Student: The target is ribonuclease P protein component from the PVC group.

Target sequence: MAPREHSADETPRRPNSLKTEGLSRGQRLRRPREFQEAYAQGRRWAGRYMVLWLRSGEGAALRLGVVASRRIGGAVKRNRARRLLRELFRRERKHMRGDCDVVLVARKELLDAGWEELVSELRGLARAAGLLPTADNGSRYT

Starting minibinder: FNEEELEDLDFEELADLLQALQKAYAEGKISEKEFIRFRNLILKQMMKLQEEDGEEDDEEDEDQ

Backbone model:
């Protein structure tokens, strides 16, 4: 047995890679205190559709917290905004590096944006925040 | 600087206020005691608004 660790269980027959490809519960920022730490640290970049905050501290591992403003609308719209932000970050996370966590706050314009606009904005904010290389693909297509 | 006015602000406005407060403290324009007091009030309201919006979808999507 040796290992001990087998985490969860009904899927241990496979390599573990499948469990880590999306944002699992361990990759989500959940504690209110951790959100407070992000805001108190004041590392914030704002775009048209979203705002990015960094959190440094214990447990940081490019985890994601999402917040949707009441300006967006009712619960259905806010849920969709949070889901968009999670999907967006999940796809871009593999390109990011950092010893921090991220909080993304949806702005009211988020649901009016096309997907490519959101990708472009997240990348710009992440680059400004030091999560993506700044000169890496300045002249390349993406 | 009014505590009642904090309840009228939405999340993004509170974030802007917090940033301004942090800048004022970094520039030496307010004392550490004032900074901690006002920061905690702003953070408290930000977390209140966040809980009202975020906890509803813990595991479910309502447009289901």
């Amino acid at each position: 047995m040796a290992p001990r660790e087998h985490s969860a269980d009904e899927t241990p027959r496979r390599p573990n890679s499948l469990k880590t490809e999306g944002l699992s519960r361990g990759q989500r920022l959940r504690r209110p205190r951790e959100f407070q730490e992000a805001y108190a640290q004041g590392r914030r970049w704002a775009g048209r559709y979203m705002v990015l905050w960094l959190r440094s501290g214990e447990g940081a591992a490019l985890r994601l917290g999402v917040v949707a403003s009441r300006r967006i609308g009712g619960a259905v719209k806010r849920n969709r905004a949070r889901r968009l932000l999670r999907e967006l970050f999940r796809r871009e996370r593999k390109h990011m590096r950092g010893d921090c966590d991220v909080v993304l706050v949806a702005r009211k314009e988020l649901l009016d944006a096309g997907w490519e606009e959101l990708v472009s904005e997240l990348r710009g904010l992440a680059r400004a925040a030091g999560l993506l290389p700044t000169a890496d693909n300045g002249s390349r297509y993406t | 600087f009014n505590e009642e006015e904090l309840e009228d602000l939405d999340f993004e406005e509170l974030a802007d206020l917090l940033q301004a407060l942090q800048k004022a403290y970094a520039e030496g324009k307010i004392s550490e005691k004032e900074f901690i007091r006002f920061r905690n009030l702003i953070l408290k309201q930000m977390m209140k608004l966040q809980e009202e919006d975020g906890e509803e979808d813990d595991e479910e999507d309502e447009d289901q």

All structures and effects on binding here are computed predictions, not measurements.

Is binding to the target enhanced by the binder's E52Y variant?

Tutor: No, predicted binding is diminished. Glu52, in the binder's third helix, forms a salt bridge with the target's Arg70. Tyrosine instead rests against target Phe35, and the pose shifts. The binder's Glu51 picks up bridges to target Arg70 and Arg78, apparently without making up the loss. The starting design stays.

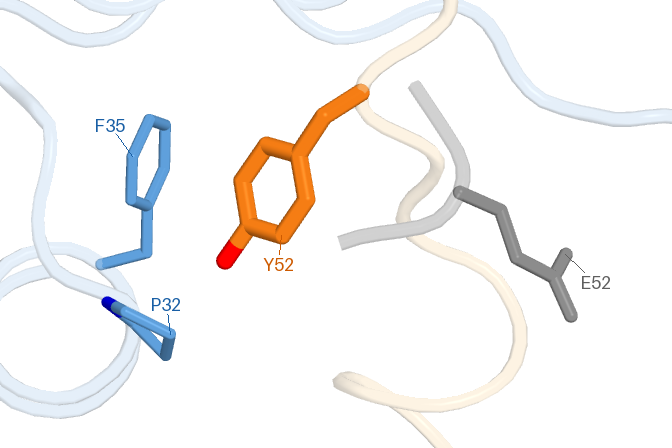
E52Y near target Pro32 and Phe35, with the old binder laid onto the new pose, the old side chain gray, the new one orange and target residues blue. In every panel, a dashed line is a polar contact in that particular model; the text follows the consensus of the predictions, so the two can differ.

Student: Does Q19M make the association less stable?

Tutor: No, the modelled association becomes far more stable. Gln19, in the binder's second helix, hydrogen-bonds to target Arg44, whereas methionine nestles against the target's Gly42, Arg44 and Trp53. A flexible, nonpolar chain probably suits the tryptophan ring and the arginine's hydrocarbon stem. This becomes the best design so far.

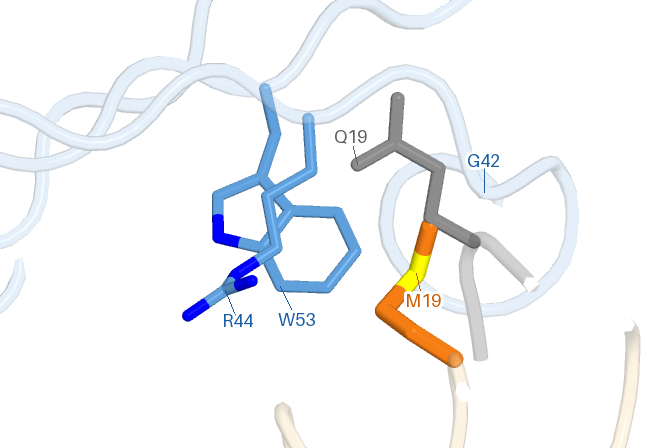
Q19M beside target Gly42, Arg44 and Trp53.

Student: With Met19 in place, what's the binding verdict on E12V?

Tutor: Unfavorable: much weaker predicted binding. Glu12, in the binder's second helix, pairs with target Arg71 and Arg107. Valine touches target Val51 and Arg107 but cannot form either salt bridge, and the binder shifts. The negative charge seems important between these arginines.

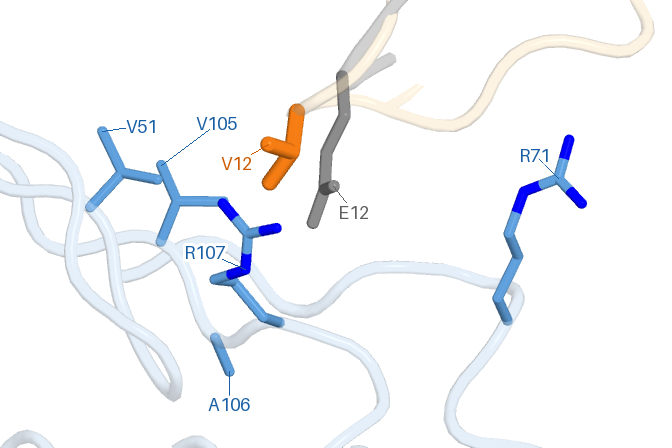
E12V with target Val51, Arg71, Val105, Ala106 and Arg107.

Student: Does binding survive D63E intact?

Tutor: Yes, it is predicted to be intact. Position 63 lies in a loop near the binder's end, where neither acid makes lasting contact with the target. The replacement is not carried forward.

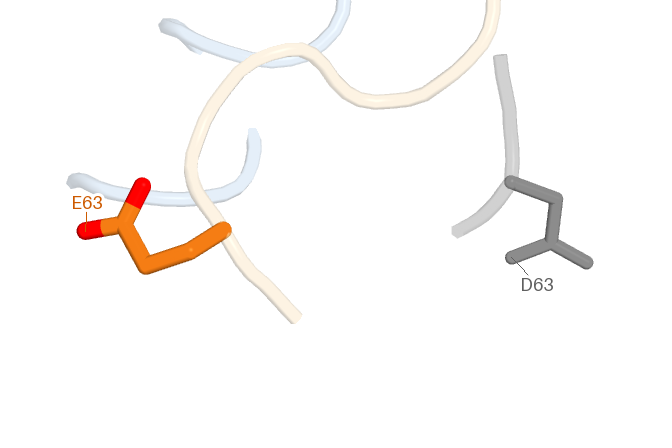
D63E, with the old binder laid onto the new pose and no target residue close enough to draw.

Student: Tell me whether E12R/M19R affects binding.

Tutor: It seems to: computed binding weakens greatly. No reliable pose emerges, so the new contacts are unknown. Binder Glu12 and Met19 both face target arginines, making charge repulsion plausible, but this step cannot separate the two replacements.

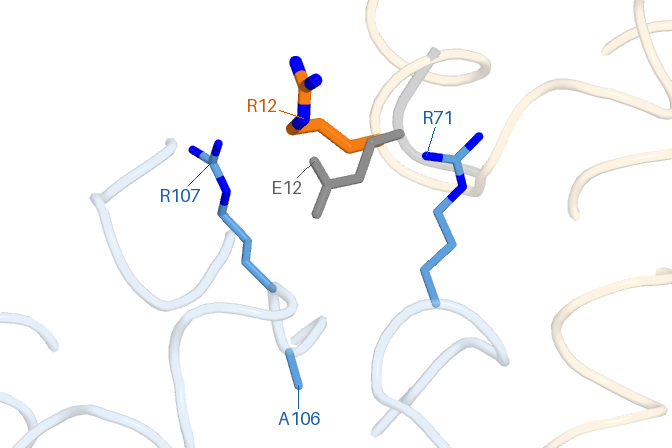
E12R with target Arg71, Ala106 and Arg107.

Student: Is binding enhanced by A15Y?

Tutor: No, it is predicted to be sharply diminished. Ala15, in the binder's second helix, sits against target Trp53. The variant cannot be placed with confidence, so it is only an inference that tyrosine is too bulky for that space.

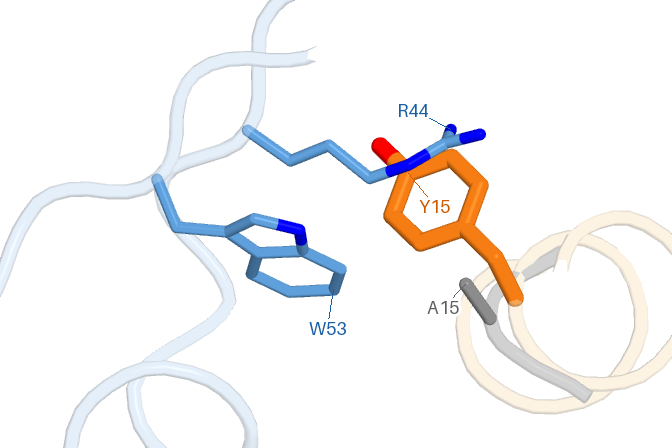
A15Y laid onto the earlier design's pose, with target Arg44 and Trp53.

Student: Does M19E/D63N make the association less stable?

Tutor: Yes, it becomes less stable in the prediction. The binder's Glu19 gains a salt bridge to target Arg44 but gives up methionine's packing, and the pose moves. Binder position 63 still has no steady contact, so the lost packing is the likelier cause, though neither replacement is tested alone.

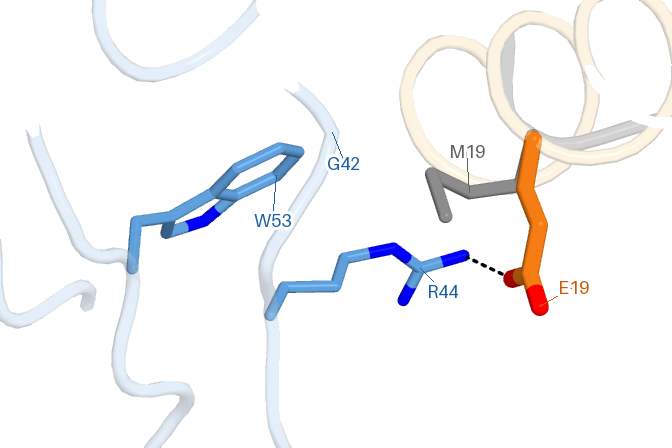
M19E beside target Gly42, Arg44 and Trp53.

Student: What's the binding verdict on E51D?

Tutor: Unfavorable: weaker binding is expected. Neither acid at this third-helix position holds on to the target, so direct contacts don't explain it. Nearby, binder Glu56 loses its bridge to target Arg78 and binder Asp53 and Asp57 lose some packing, which suggests an indirect effect.

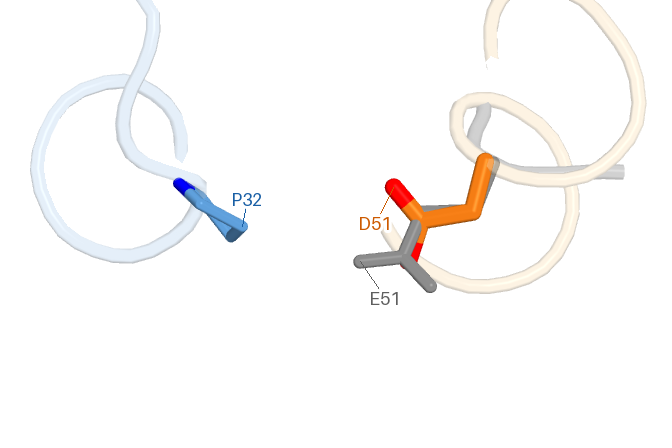
E51D near target Pro32.

Student: Does binding survive Q50H/D53Y intact?

Tutor: No, predicted binding weakens greatly. Both positions are in the binder's third helix. His50 keeps glutamine's contact with target Phe35 and hydrogen bond to Tyr39, but loses Val67. Binder Tyr53 lies against target Ala68, Arg70 and Arg78, without aspartate's salt bridge to Arg70 or hydrogen bond to its backbone. Either replacement, or both, could be responsible.

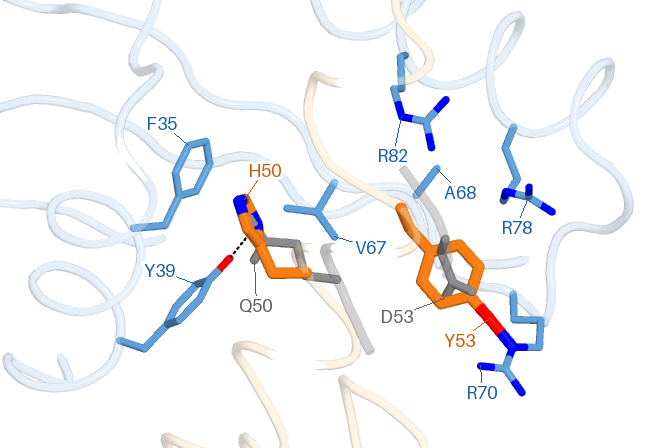
Q50H/D53Y with target Phe35, Tyr39, Val67, Ala68, Arg70, Arg78 and Arg82.

Student: Tell me whether F11D affects binding.

Tutor: It doesn't appear to in the prediction. Phe11, in the binder's second helix, covers the target's hydrophobic Tyr39, Val67 and Val105. In a shifted pose, aspartate instead hydrogen-bonds to target Ser69 and the backbone of Arg70. These polar contacts may offset the lost packing. The best design so far keeps Phe11.

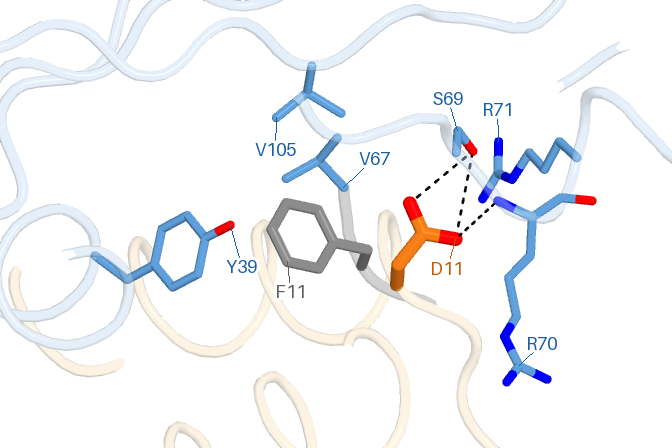
F11D with target Tyr39, Val67, Ser69, Arg70, Arg71 and Val105.

Student: Is binding enhanced by the E13W/Q50V variant?

Tutor: No, modelled binding is greatly diminished. Glu13, in the binder's second helix, only grazes target Arg71, and tryptophan finds no steady partner. Binder Val50 still touches target Val67 but loses Phe35 and the hydrogen bond to Tyr39, and the pose shifts. That points toward position 50, although tryptophan may contribute.

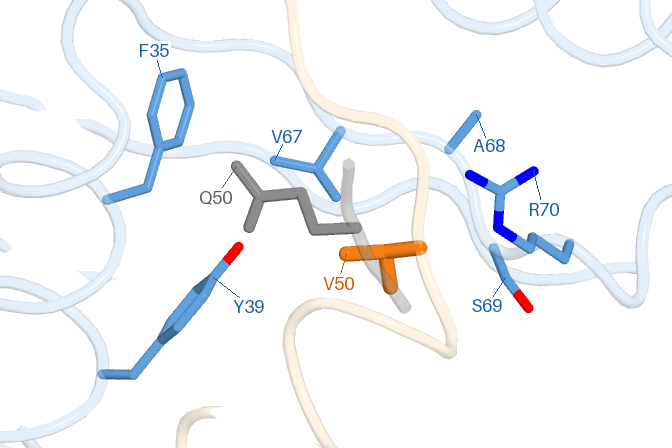
Q50V with target Phe35, Tyr39, Val67, Ala68, Ser69 and Arg70.

Student: Does E56N/D57E make the association less stable?

Tutor: No, it is predicted to become more stable. The binder's loop residue Glu56 bridges to target Arg70 and Arg78, whereas asparagine merely brushes Asn79. In the binder's fourth helix, Glu57 keeps aspartate's packing and salt bridge with target Arg82 and adds a bridge to Arg86 as the pose shifts. Its longer reach may help, but the gain belongs to the pair. Both join Met19 in the best design so far.

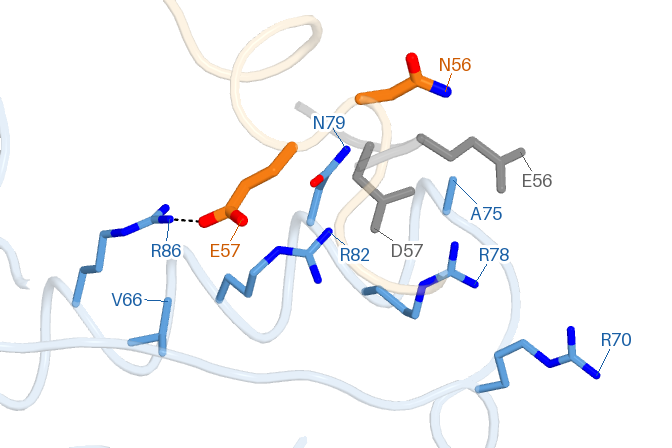
E56N/D57E with target Val66, Arg70, Ala75, Arg78, Asn79, Arg82 and Arg86.

Student: On that design, what's the binding verdict on F11L?

Tutor: Unfavorable: far weaker predicted binding, with no dependable pose. Leucine may cover target Tyr39, Val67 and Val105 less well than phenylalanine's broad ring, while offering none of the hydrogen bonds that aspartate makes.

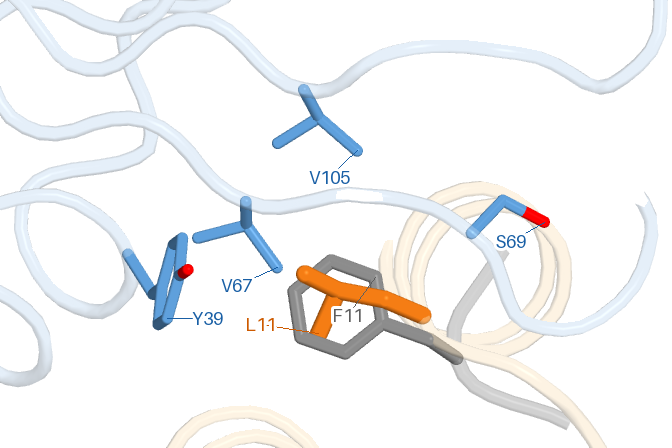
F11L with target Tyr39, Val67, Ser69 and Val105.

Student: Does binding survive E51R intact?

Tutor: Yes, computed binding is intact. Neither glutamate nor arginine at binder position 51 steadily engages the target. That fits a tolerated charge reversal, though it leaves aspartate's earlier cost unexplained. Glu51 stays.

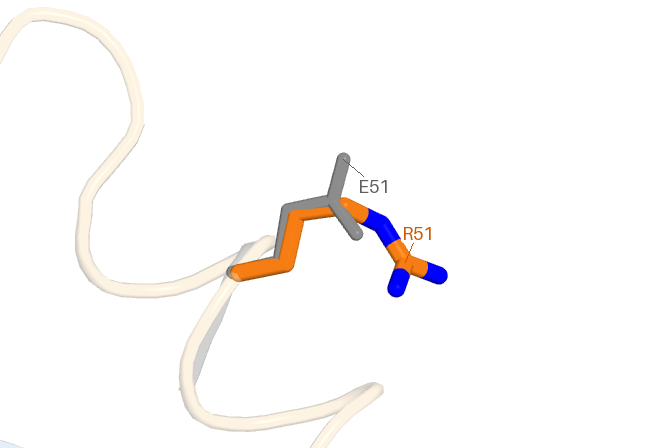
E51R, with no target residue near enough to draw.

Student: Tell me whether F11L/Q22F affects binding.

Tutor: It seems to: predicted binding weakens. Binder Leu11 loses target Tyr39 and scarcely reaches Val67 and Val105. Farther along the binder's second helix, Phe22 trades glutamine's hydrogen bond to the backbone of target Ala40 for packing against Ala40 and Gly42. Given its effect alone, F11L is the likelier cause.

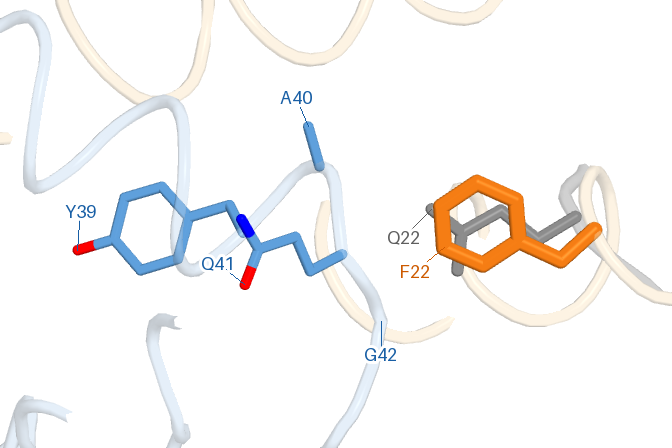
Q22F with target Tyr39, Ala40, Gln41 and Gly42.

Student: Is binding enhanced by Q22F/D63E?

Tutor: No, it is essentially unaltered in the prediction. Binder Phe22 again swaps the hydrogen bond for contact with target Ala40 and Gly42, while binder Glu63 has no steady partner. Since D63E alone changes little, the exchange at position 22 looks roughly even. Neither replacement is kept.

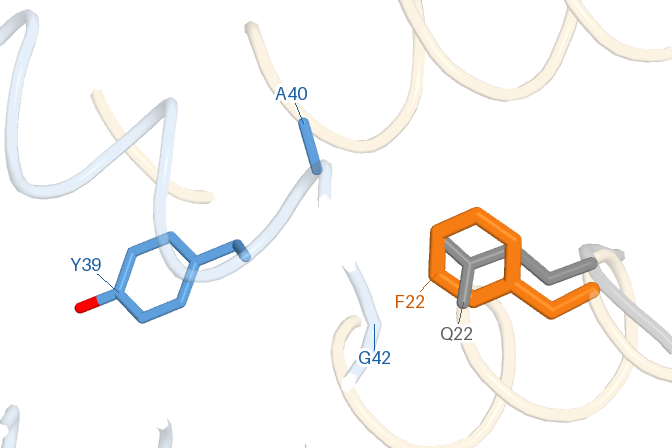
Q22F with target Tyr39, Ala40 and Gly42.

Student: Which design is best overall?

Tutor: The one carrying Q19M/E56N/D57E. It is predicted to bind far better than the start, and its interface is modelled with confidence.

Final sequence: FNEEELEDLDFEELADLLMALQKAYAEGKISEKEFIRFRNLILKQMMKLQEEDGENEDEEDEDQ

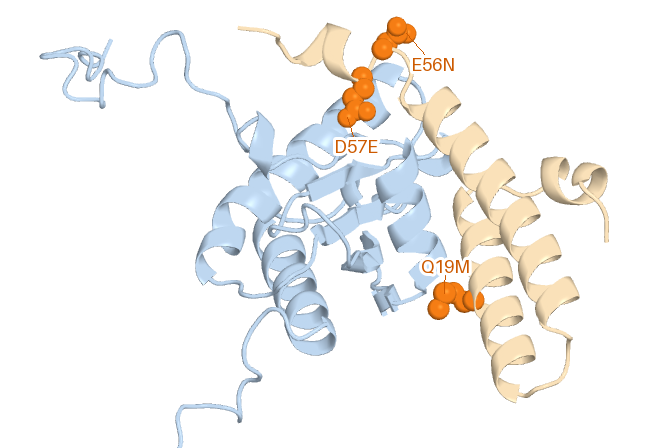
The whole final complex, with the target pale blue, the binder pale orange and the side chains changed by Q19M/E56N/D57E as orange spheres.

Student: What does this target want from a binder?

Tutor: The predictions favor a closely fitted hydrophobic center with acids around it. The binder's Phe11, Leu18, Leu43, Met46 and Met47 gather around target Tyr39, and binder Gln50 hydrogen-bonds to it while touching target Phe35 and Val67. Opposite target Trp53, they favor a small residue at binder position 15 and a flexible nonpolar one at 19, where methionine gives the clearest single gain.

Around that center, binder acids meet target arginines: Asp10 pairs with Arg71, Glu12 with Arg71 and Arg107, Asp16 with Arg44, and Glu57, favored together with Asn56, with Arg82 and Arg86. Binder Asp53 hydrogen-bonds to the backbone of target Arg70. Binder position 22 accepts glutamine or phenylalanine, and 63 either acid.

In the binder, the predictions argue against removing the charge at 12, adding bulk at 15, or placing aspartate at 51 or tyrosine at 52. They also disfavor the paired replacements that put a charge at 19 or disturb Gln50 and Asp53. Finally, a similar side chain is not always a safe one: position 11 takes an aromatic ring, or an aspartate that finds other partners, but fares poorly with leucine.